Mutating an antibody Fv against a DUF1059 domain-containing protein

The target is a DUF1059 domain-containing protein from unclassified Candidatus Rokubacteria, possibly a single domain of it. The site combines helical segments, adjoining loops and a strand arginine.

Target sequence: MADRRRARASLRSCTTRDAARRRGKEDVMGKVEMEKILRCAEVSGSACAFVARGKTLDEILQQAGKHATEVHKLQVTPELVEAVKKAVKEA

Starting Fv: VH: QVQLVQSGAEVKKPGASVKVSCKASGYTFTKYNMNWVRQAPGQGLEWMGEIKHIIKSTYYDEKFQGRVTMTRDTSISTAYMELSRLRSDDTAVYYCARGGSYKRLEEMYWGQGTTVTVSS VL: DIQMTQSPSFLSASVGDRVTITCRASQSVEAVLAWYQQKPEKAPKRLIYKASSLQSGVPSRFSGSGSGTEFTLTISSLQPEDFATYYCQQSNGSPYTFGQGTKLEIK

Computed backbone of the complex, before any changes:
Amino acid sequence: MADRRRARASLRSCTTRDAARRRGKEDVMGKVEMEKILRCAEVSGSACAFVARGKTLDEILQQAGKHATEVHKLQVTPELVEAVKKAVKEA
Amino acid sequence: QVQLVQSGAEVKKPGASVKVSCKASGYTFTKYNMNWVRQAPGQGLEWMGEIKHIIKSTYYDEKFQGRVTMTRDTSISTAYMELSRLRSDDTAVYYCARGGSYKRLEEMYWGQGTTVTVSS
Amino acid sequence: DIQMTQSPSFLSASVGDRVTITCRASQSVEAVLAWYQQKPEKAPKRLIYKASSLQSGVPSRFSGSGSGTEFTLTISSLQPEDFATYYCQQSNGSPYTFGQGTKLEIK
């Protein structure tokens, strides 16, 4: 009984990273979306500590674009957008 | 072993240009940004600009906008800094410097410096 | 642009002294701050990165602290080879500005 609910792979808490690896199982409480993150340093190649967080790619792109222009004095270019998309990770 | 070896000293007249090279070895050249820093005699360090490899963008400090160009030739792992319309207050030692990356923040390497003297 | 102001600009001290150099940023640079040592006719040498991380090969008498807008470099027991000029640099945002420097001389 409890095993069926545990076998439904849950993404409902701060431990959802491990549950996401077992995808294909249904969540007892419904599906919890994994948080997306982007580290500025992975895109800029610099020591910048900024991290964008959000549920959707659009949320990440908005934060990254604002940060890039205000902090790094960059223009938002296709190369920047593609680099951000490639570096976004599920947390 | 990471090395940054810069071109030799230059003596220039006001109004000329100088192009300093920085040849890199011991690492994957295209995975790291390159910075340029200068220091006038008896003065402090002055950051000039940076090429960011991943996003293929360059930023120059406003003091040098319109006079500086920073480029790379990846086939020979060499970075360049060109400063035009030289004036006497451009007399300085010019350094290239490679910082770390996200996974390697502890890395920092400097070239030996290139003295550029601008005099009449 | 983020201004970095060091204090003092000049410091005279004796071997064995504890010295502290302060760096203040005009706006937060988080912890993205480095400390450099420079001796005459030499390229700068980084001592500290990320405000408090000691560079490999740098003696443990050097330490860094701070975040946001206020940072310190401390030398717990000054040695003869420590007489040099010290610079802080932020690289949290472009341009990556240096402090004006602190010249440390033997008394």

All structures and binding changes here are computed from predicted interfaces, not measured. Numbering is sequential along each chain, not by an antibody scheme. Binder residues carry VH or VL, and unlabelled residues are the target's. Each step mutates the parent sequence, the best design so far.

Step 1 is VH p.Tyr59Asn + VL p.Ser91Thr. VH Tyr59 rests against Lys73, and VL Ser91 grazes Ala47. The modelled interaction gets weaker. VH Asn59 hydrogen-bonds to the His72 backbone but leaves Lys73, VL Thr91 still grazes Ala47, and VH Ile55 loses Val43. The new bond may not repay the lost packing.

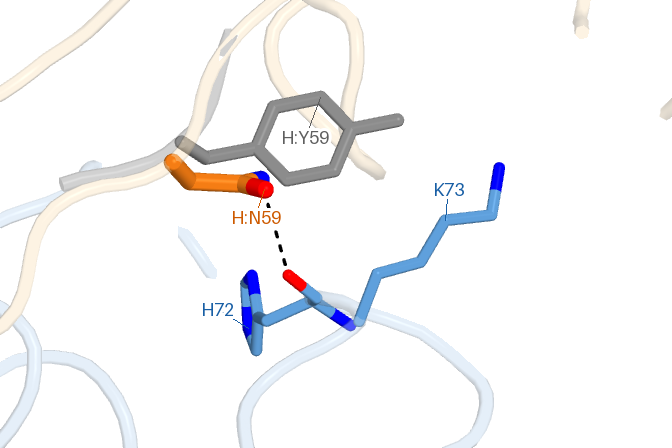
VH p.Tyr59Asn near His72 and Lys73, with the old side chain gray, the new one orange and target residues blue. These views use one predicted model apiece and draw its polar contacts as dashes; only those that persist from model to model count as bonds in the text.

Step 2 is VH p.Lys52Leu + VL p.Gly93Tyr. The lysine lies against Ser44, while the glycine brushes Val71 and His72. The pair is predicted to impair binding severely, and no reliable complex emerges. A bulky ring replacing glycine could distort CDR-L3, though either mutation may be responsible.

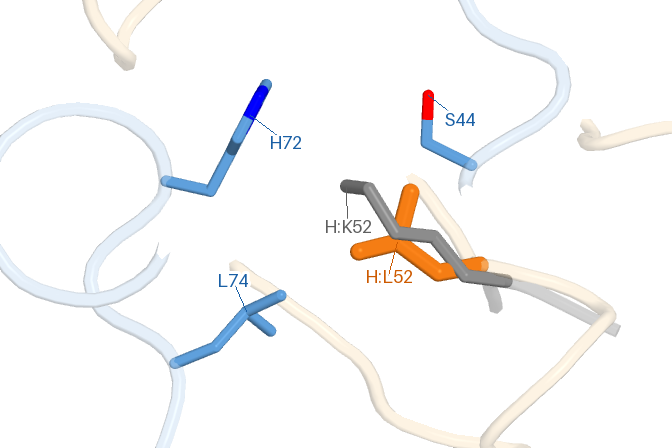
VH p.Lys52Leu with Ser44, His72 and Leu74.

Step 3 is VH p.Ile55Val + VH p.Tyr102Asn. The isoleucine sits among Val43, Leu74 and Leu80; the tyrosine contacts Arg39, Ala41 and Glu42 and hydrogen-bonds to Arg39. The modelled interaction gets much weaker, leaving the Fv's placement uncertain. Shrinking both side chains probably removes useful packing.

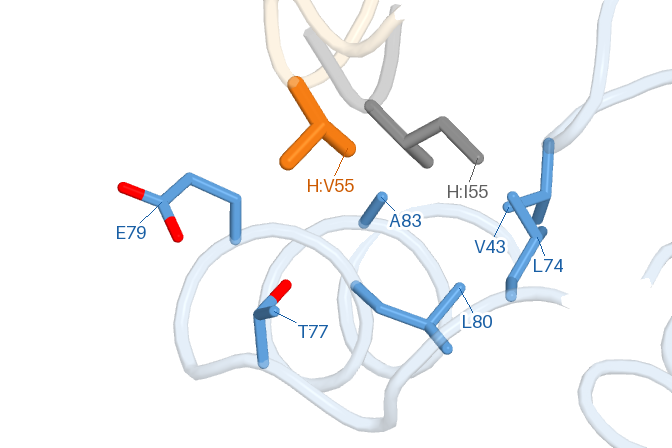
VH p.Ile55Val overlaid on the parent pose, near Val43, Leu74 and Leu80.

Step 4 is VH p.Lys52Tyr + VH p.Gly99Pro. The lysine meets Ser44, and the glycine has no consistent target contact. This combination is predicted to improve binding and becomes the parent sequence. VH Tyr52 keeps Ser44 and adds Leu74, while VH Pro99 stays off the target. The aromatic ring may cover the leucine and proline may stiffen CDR-H3, but their contributions cannot be separated.

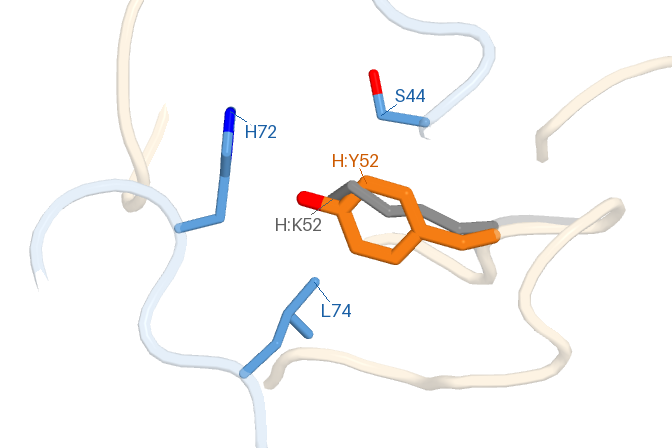
VH p.Lys52Tyr with Ser44, His72 and Leu74.

Step 5, VH p.Ser101Gly + VH p.Met108Asn, replaces a serine that skims Gly45 and a methionine without a regular target partner. The modelled interaction weakens. Contacts at both positions are unchanged, but VH Tyr102 loses its hydrogen bond to Arg39, perhaps because CDR-H3 is less well supported.

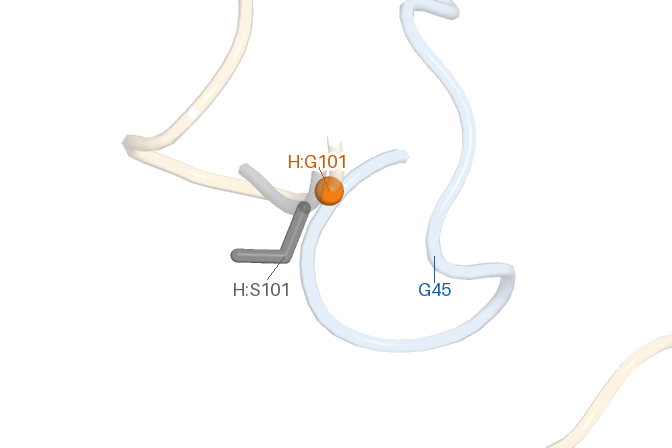
VH p.Ser101Gly beside Gly45.

Step 6 is VH p.Pro99Arg + VL p.Asn92Tyr. The proline makes no lasting contact, whereas the asparagine hydrogen-bonds to the Ala49 backbone. The mutations are predicted to impair binding. VH Arg99 finds no partner, and VL Tyr92 only grazes Val71. VH Tyr102 leaves Arg39 and Glu42 for Ala49, and VL Ser94 gains packing against Lys73. The lost hydrogen bonds to Ala49 and Arg39 plausibly outweigh these gains.

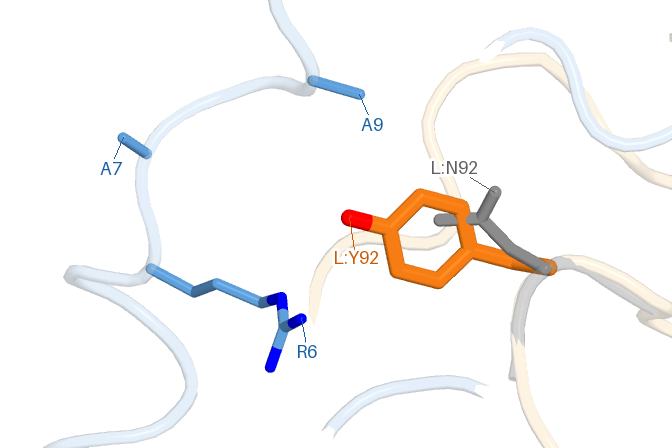
VL p.Asn92Tyr near Arg6, Ala7 and Ala9, with the parent overlaid on the new pose.

Step 7 is VH p.Thr58Leu + VL p.Ser91Leu. The threonine lightly touches Leu74, as the serine does Ala47 and Cys48. The modelled interaction gets weaker. The leucines merely brush Leu74 and Cys48, respectively, so their bulk seems to add little, while the bond between VH Tyr102 and Arg39 disappears.

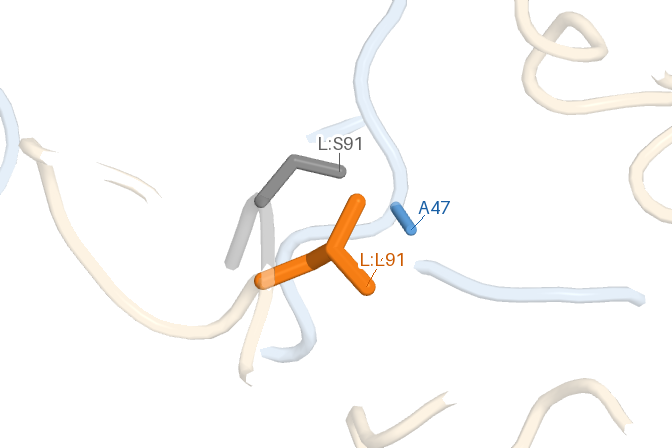
VL p.Ser91Leu beside Ala47.

Step 8 is VL p.Val32Tyr + VL p.Tyr96Leu. The valine lies against Ala47 and Ala49, and the tyrosine skims Ser46 and His72. Together they are predicted to impair binding. The Fv shifts, with VL Tyr32 against Met1 through Arg4 and VL Leu96 disengaged. VH Tyr52 gains a hydrogen bond to His72, and VH Tyr102 gains a backbone bond to Ser46 but loses Glu42. These mixed changes do not clearly explain the result.

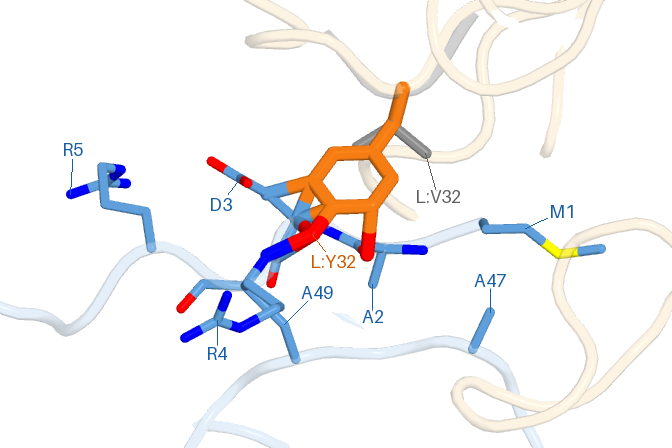
VL p.Val32Tyr with Met1 through Arg5, Ala47 and Ala49, the parent overlaid on the new pose.

Step 9 is VH p.Ile55Tyr + VH p.Ser101Ile. In the parent sequence, the isoleucine contacts Leu80 and the serine grazes Gly45. The modelled interaction becomes far weaker, with no dependable binding geometry. Either larger side chain might crowd the interface.

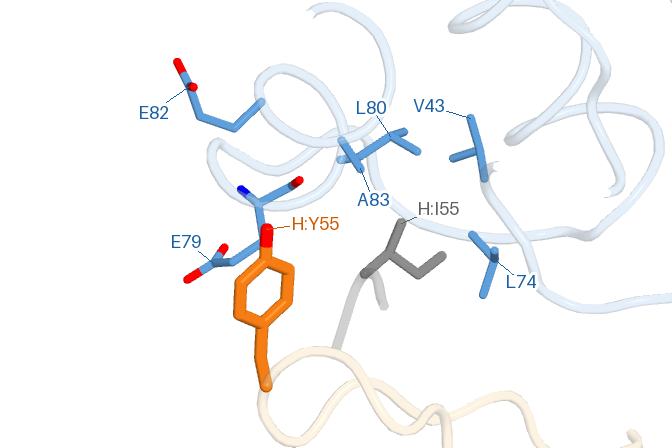
VH p.Ile55Tyr overlaid on the parent pose, near Val43, Leu74 and Leu80.

Step 10 is VL p.Ala31Glu + VL p.Tyr96Pro. The alanine has no stable target contact, and the tyrosine brushes Ser46 and His72. The pair is predicted to impair binding greatly. The complex is too uncertain to interpret, although proline could bend CDR-L3 unfavorably.

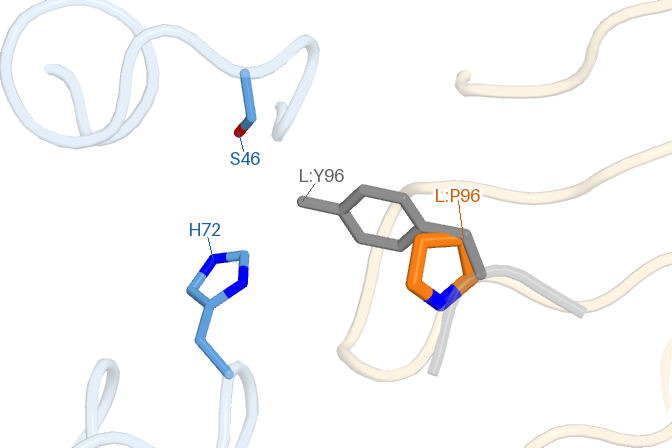
VL p.Tyr96Pro overlaid on the parent pose, near Ser46 and His72.

Step 11 is VH p.His53Leu + VH p.Leu105Pro. The histidine lacks a regular target partner, and the leucine rests on Ala47. The modelled interaction gets much stronger, making this the parent sequence. VH Leu53 remains unengaged and VH Pro105 only grazes Ala47, but the Fv repositions. VH Tyr52 now hydrogen-bonds to His72, VH Pro99 meets Ser46, and VH Asn33 pairs backbone to backbone with Gly45 while losing its Ser44 bond. VH Tyr102 releases Ala41 and Glu42 but keeps Arg39. The benefit probably comes indirectly through loop shape, and neither mutation can be credited alone.

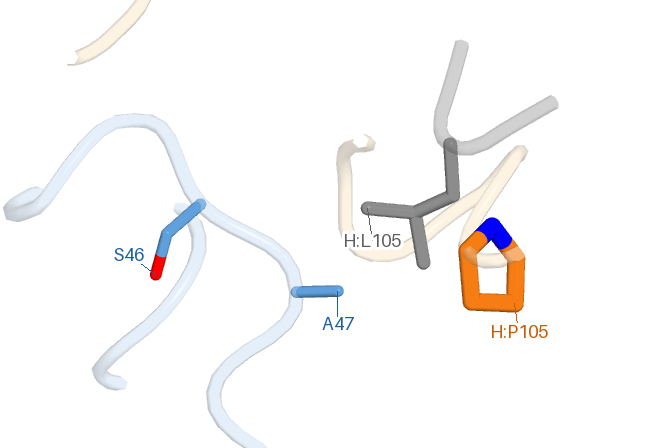
VH p.Leu105Pro with Ser46 and Ala47.

Step 12 is VH p.Tyr59Lys + VL p.Asn92Pro. The tyrosine lies along Lys73, and the asparagine now skims Arg5 and Val71. The change is predicted to impair binding. In a shifted complex, VH Lys59 still meets Lys73 and VL Pro92 contacts Cys48. VL Ser94 trades its Lys73 hydrogen bond for packing, and VL Tyr96 loses its bond to His72. Repulsion between the lysines or a reshaped CDR-L3 could be responsible.

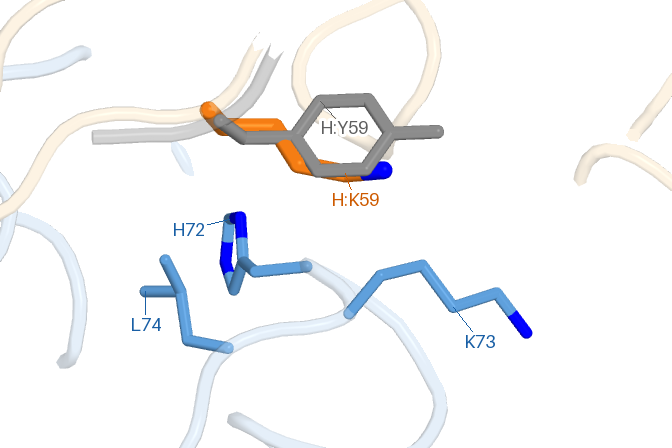
VH p.Tyr59Lys with His72, Lys73 and Leu74.

Step 13 is VH p.Ile55Phe + VL p.Val32Ile. The isoleucine contacts Val43 and Leu80, and the valine contacts Arg4. The modelled interaction weakens sharply. The Fv moves, and VH Phe55 adds Leu74, Glu79 and Ala83, while VL Ile32 loses touch with the target. Despite its wider reach, the ring may push the Fv out of a better fit.

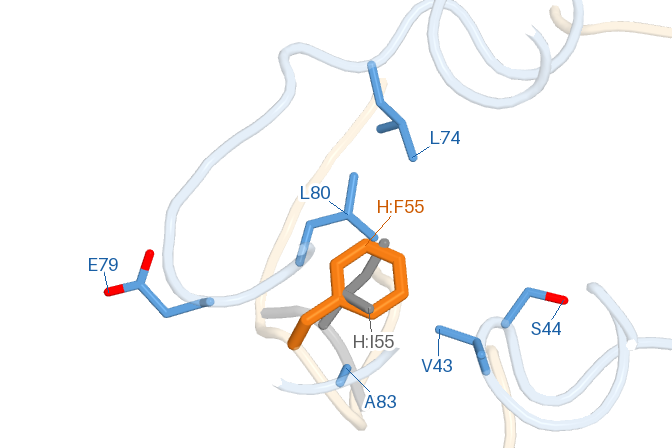
VH p.Ile55Phe among Val43, Leu74, Glu79, Leu80 and Ala83.

Step 14 is VH p.Ser101Gly + VL p.Gly93Ala. The serine brushes Ser46 and Ala47, and the glycine brushes Val71. These mutations are predicted to impair binding. Both new residues remain peripheral. VH Ser57 settles against Leu74 and VH Tyr102 regains Ala41 and Glu42, but its Arg39 bond goes, as do the VH Asn33 backbone bond to Gly45 and VH Pro99 packing against Ser46. As in step 5, glycine at VH 101 may loosen CDR-H3.

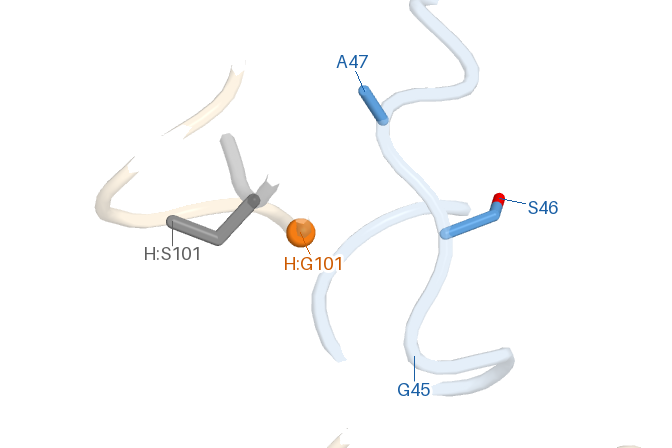
VH p.Ser101Gly with Gly45, Ser46 and Ala47.

Step 15 is VH p.Tyr52Asn + VH p.Ser57Asn. The tyrosine nestles against Ser44, His72 and Leu74 and hydrogen-bonds to His72; the serine grazes Leu74 and Thr77. The modelled interaction gets far weaker, and the Fv cannot be placed reliably. Losing the ring is the likelier cause, though it is not tested alone.

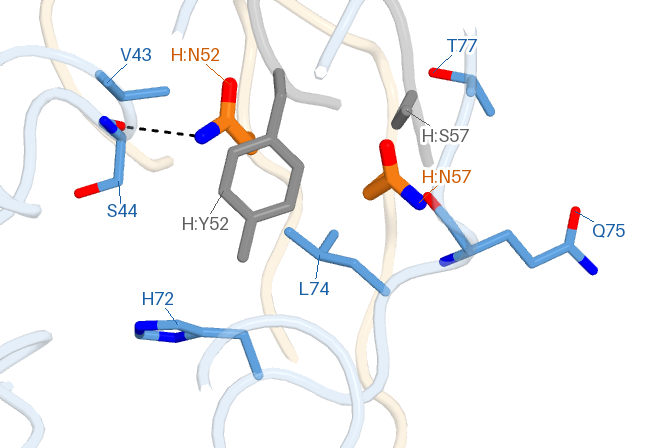
VH p.Tyr52Asn + VH p.Ser57Asn with Ser44, His72, Leu74 and Thr77.

The best design comes from step 11 and carries VH p.Lys52Tyr + VH p.His53Leu + VH p.Gly99Pro + VH p.Leu105Pro. Its modelled interaction is much stronger than the starting Fv's, and its interface is confidently predicted.

Final Fv: VH: QVQLVQSGAEVKKPGASVKVSCKASGYTFTKYNMNWVRQAPGQGLEWMGEIYLIIKSTYYDEKFQGRVTMTRDTSISTAYMELSRLRSDDTAVYYCARPGSYKRPEEMYWGQGTTVTVSS VL: DIQMTQSPSFLSASVGDRVTITCRASQSVEAVLAWYQQKPEKAPKRLIYKASSLQSGVPSRFSGSGSGTEFTLTISSLQPEDFATYYCQQSNGSPYTFGQGTKLEIK

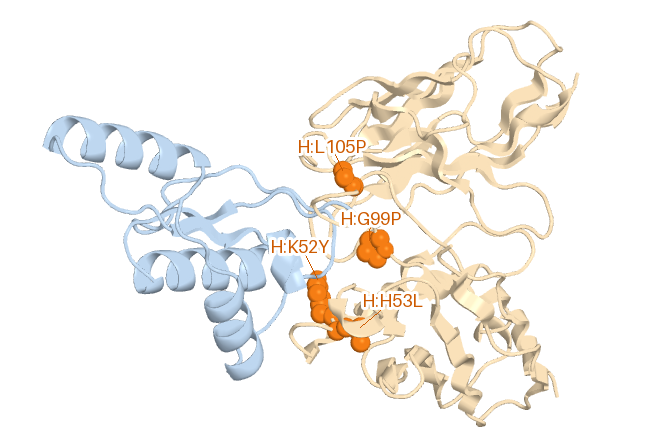
The final complex, with the target pale blue, the Fv pale orange and side chains differing from the start as orange spheres.

The predictions favor tyrosine at VH 52, covering Ser44 and Leu74 and bonding to His72, with isoleucines at VH 54 and 55 against the hydrophobic Val43 and Leu80 patch. They also favor tyrosines at VH 59, against Lys73, and VH 102, whose Arg39 bond is lost in several variants with weaker predicted binding. Backbone bonds join VH Asn33 to Gly45, VH Gly100 to Ala47 and VL Ser94 to Val71. VL Tyr96 bonds to His72 and helps enclose Met1 between VH and VL. Prolines at VH 99 and 105 and leucine at VH 53 may support this geometry, though each arrives with another mutation.

Bearing in mind that all mutations are paired, the predictions disfavor shrinking VH 55 or making it aromatic, replacing the interface tyrosines, changing VH Ser101, and adding bulk or proline at VL 91 to 93.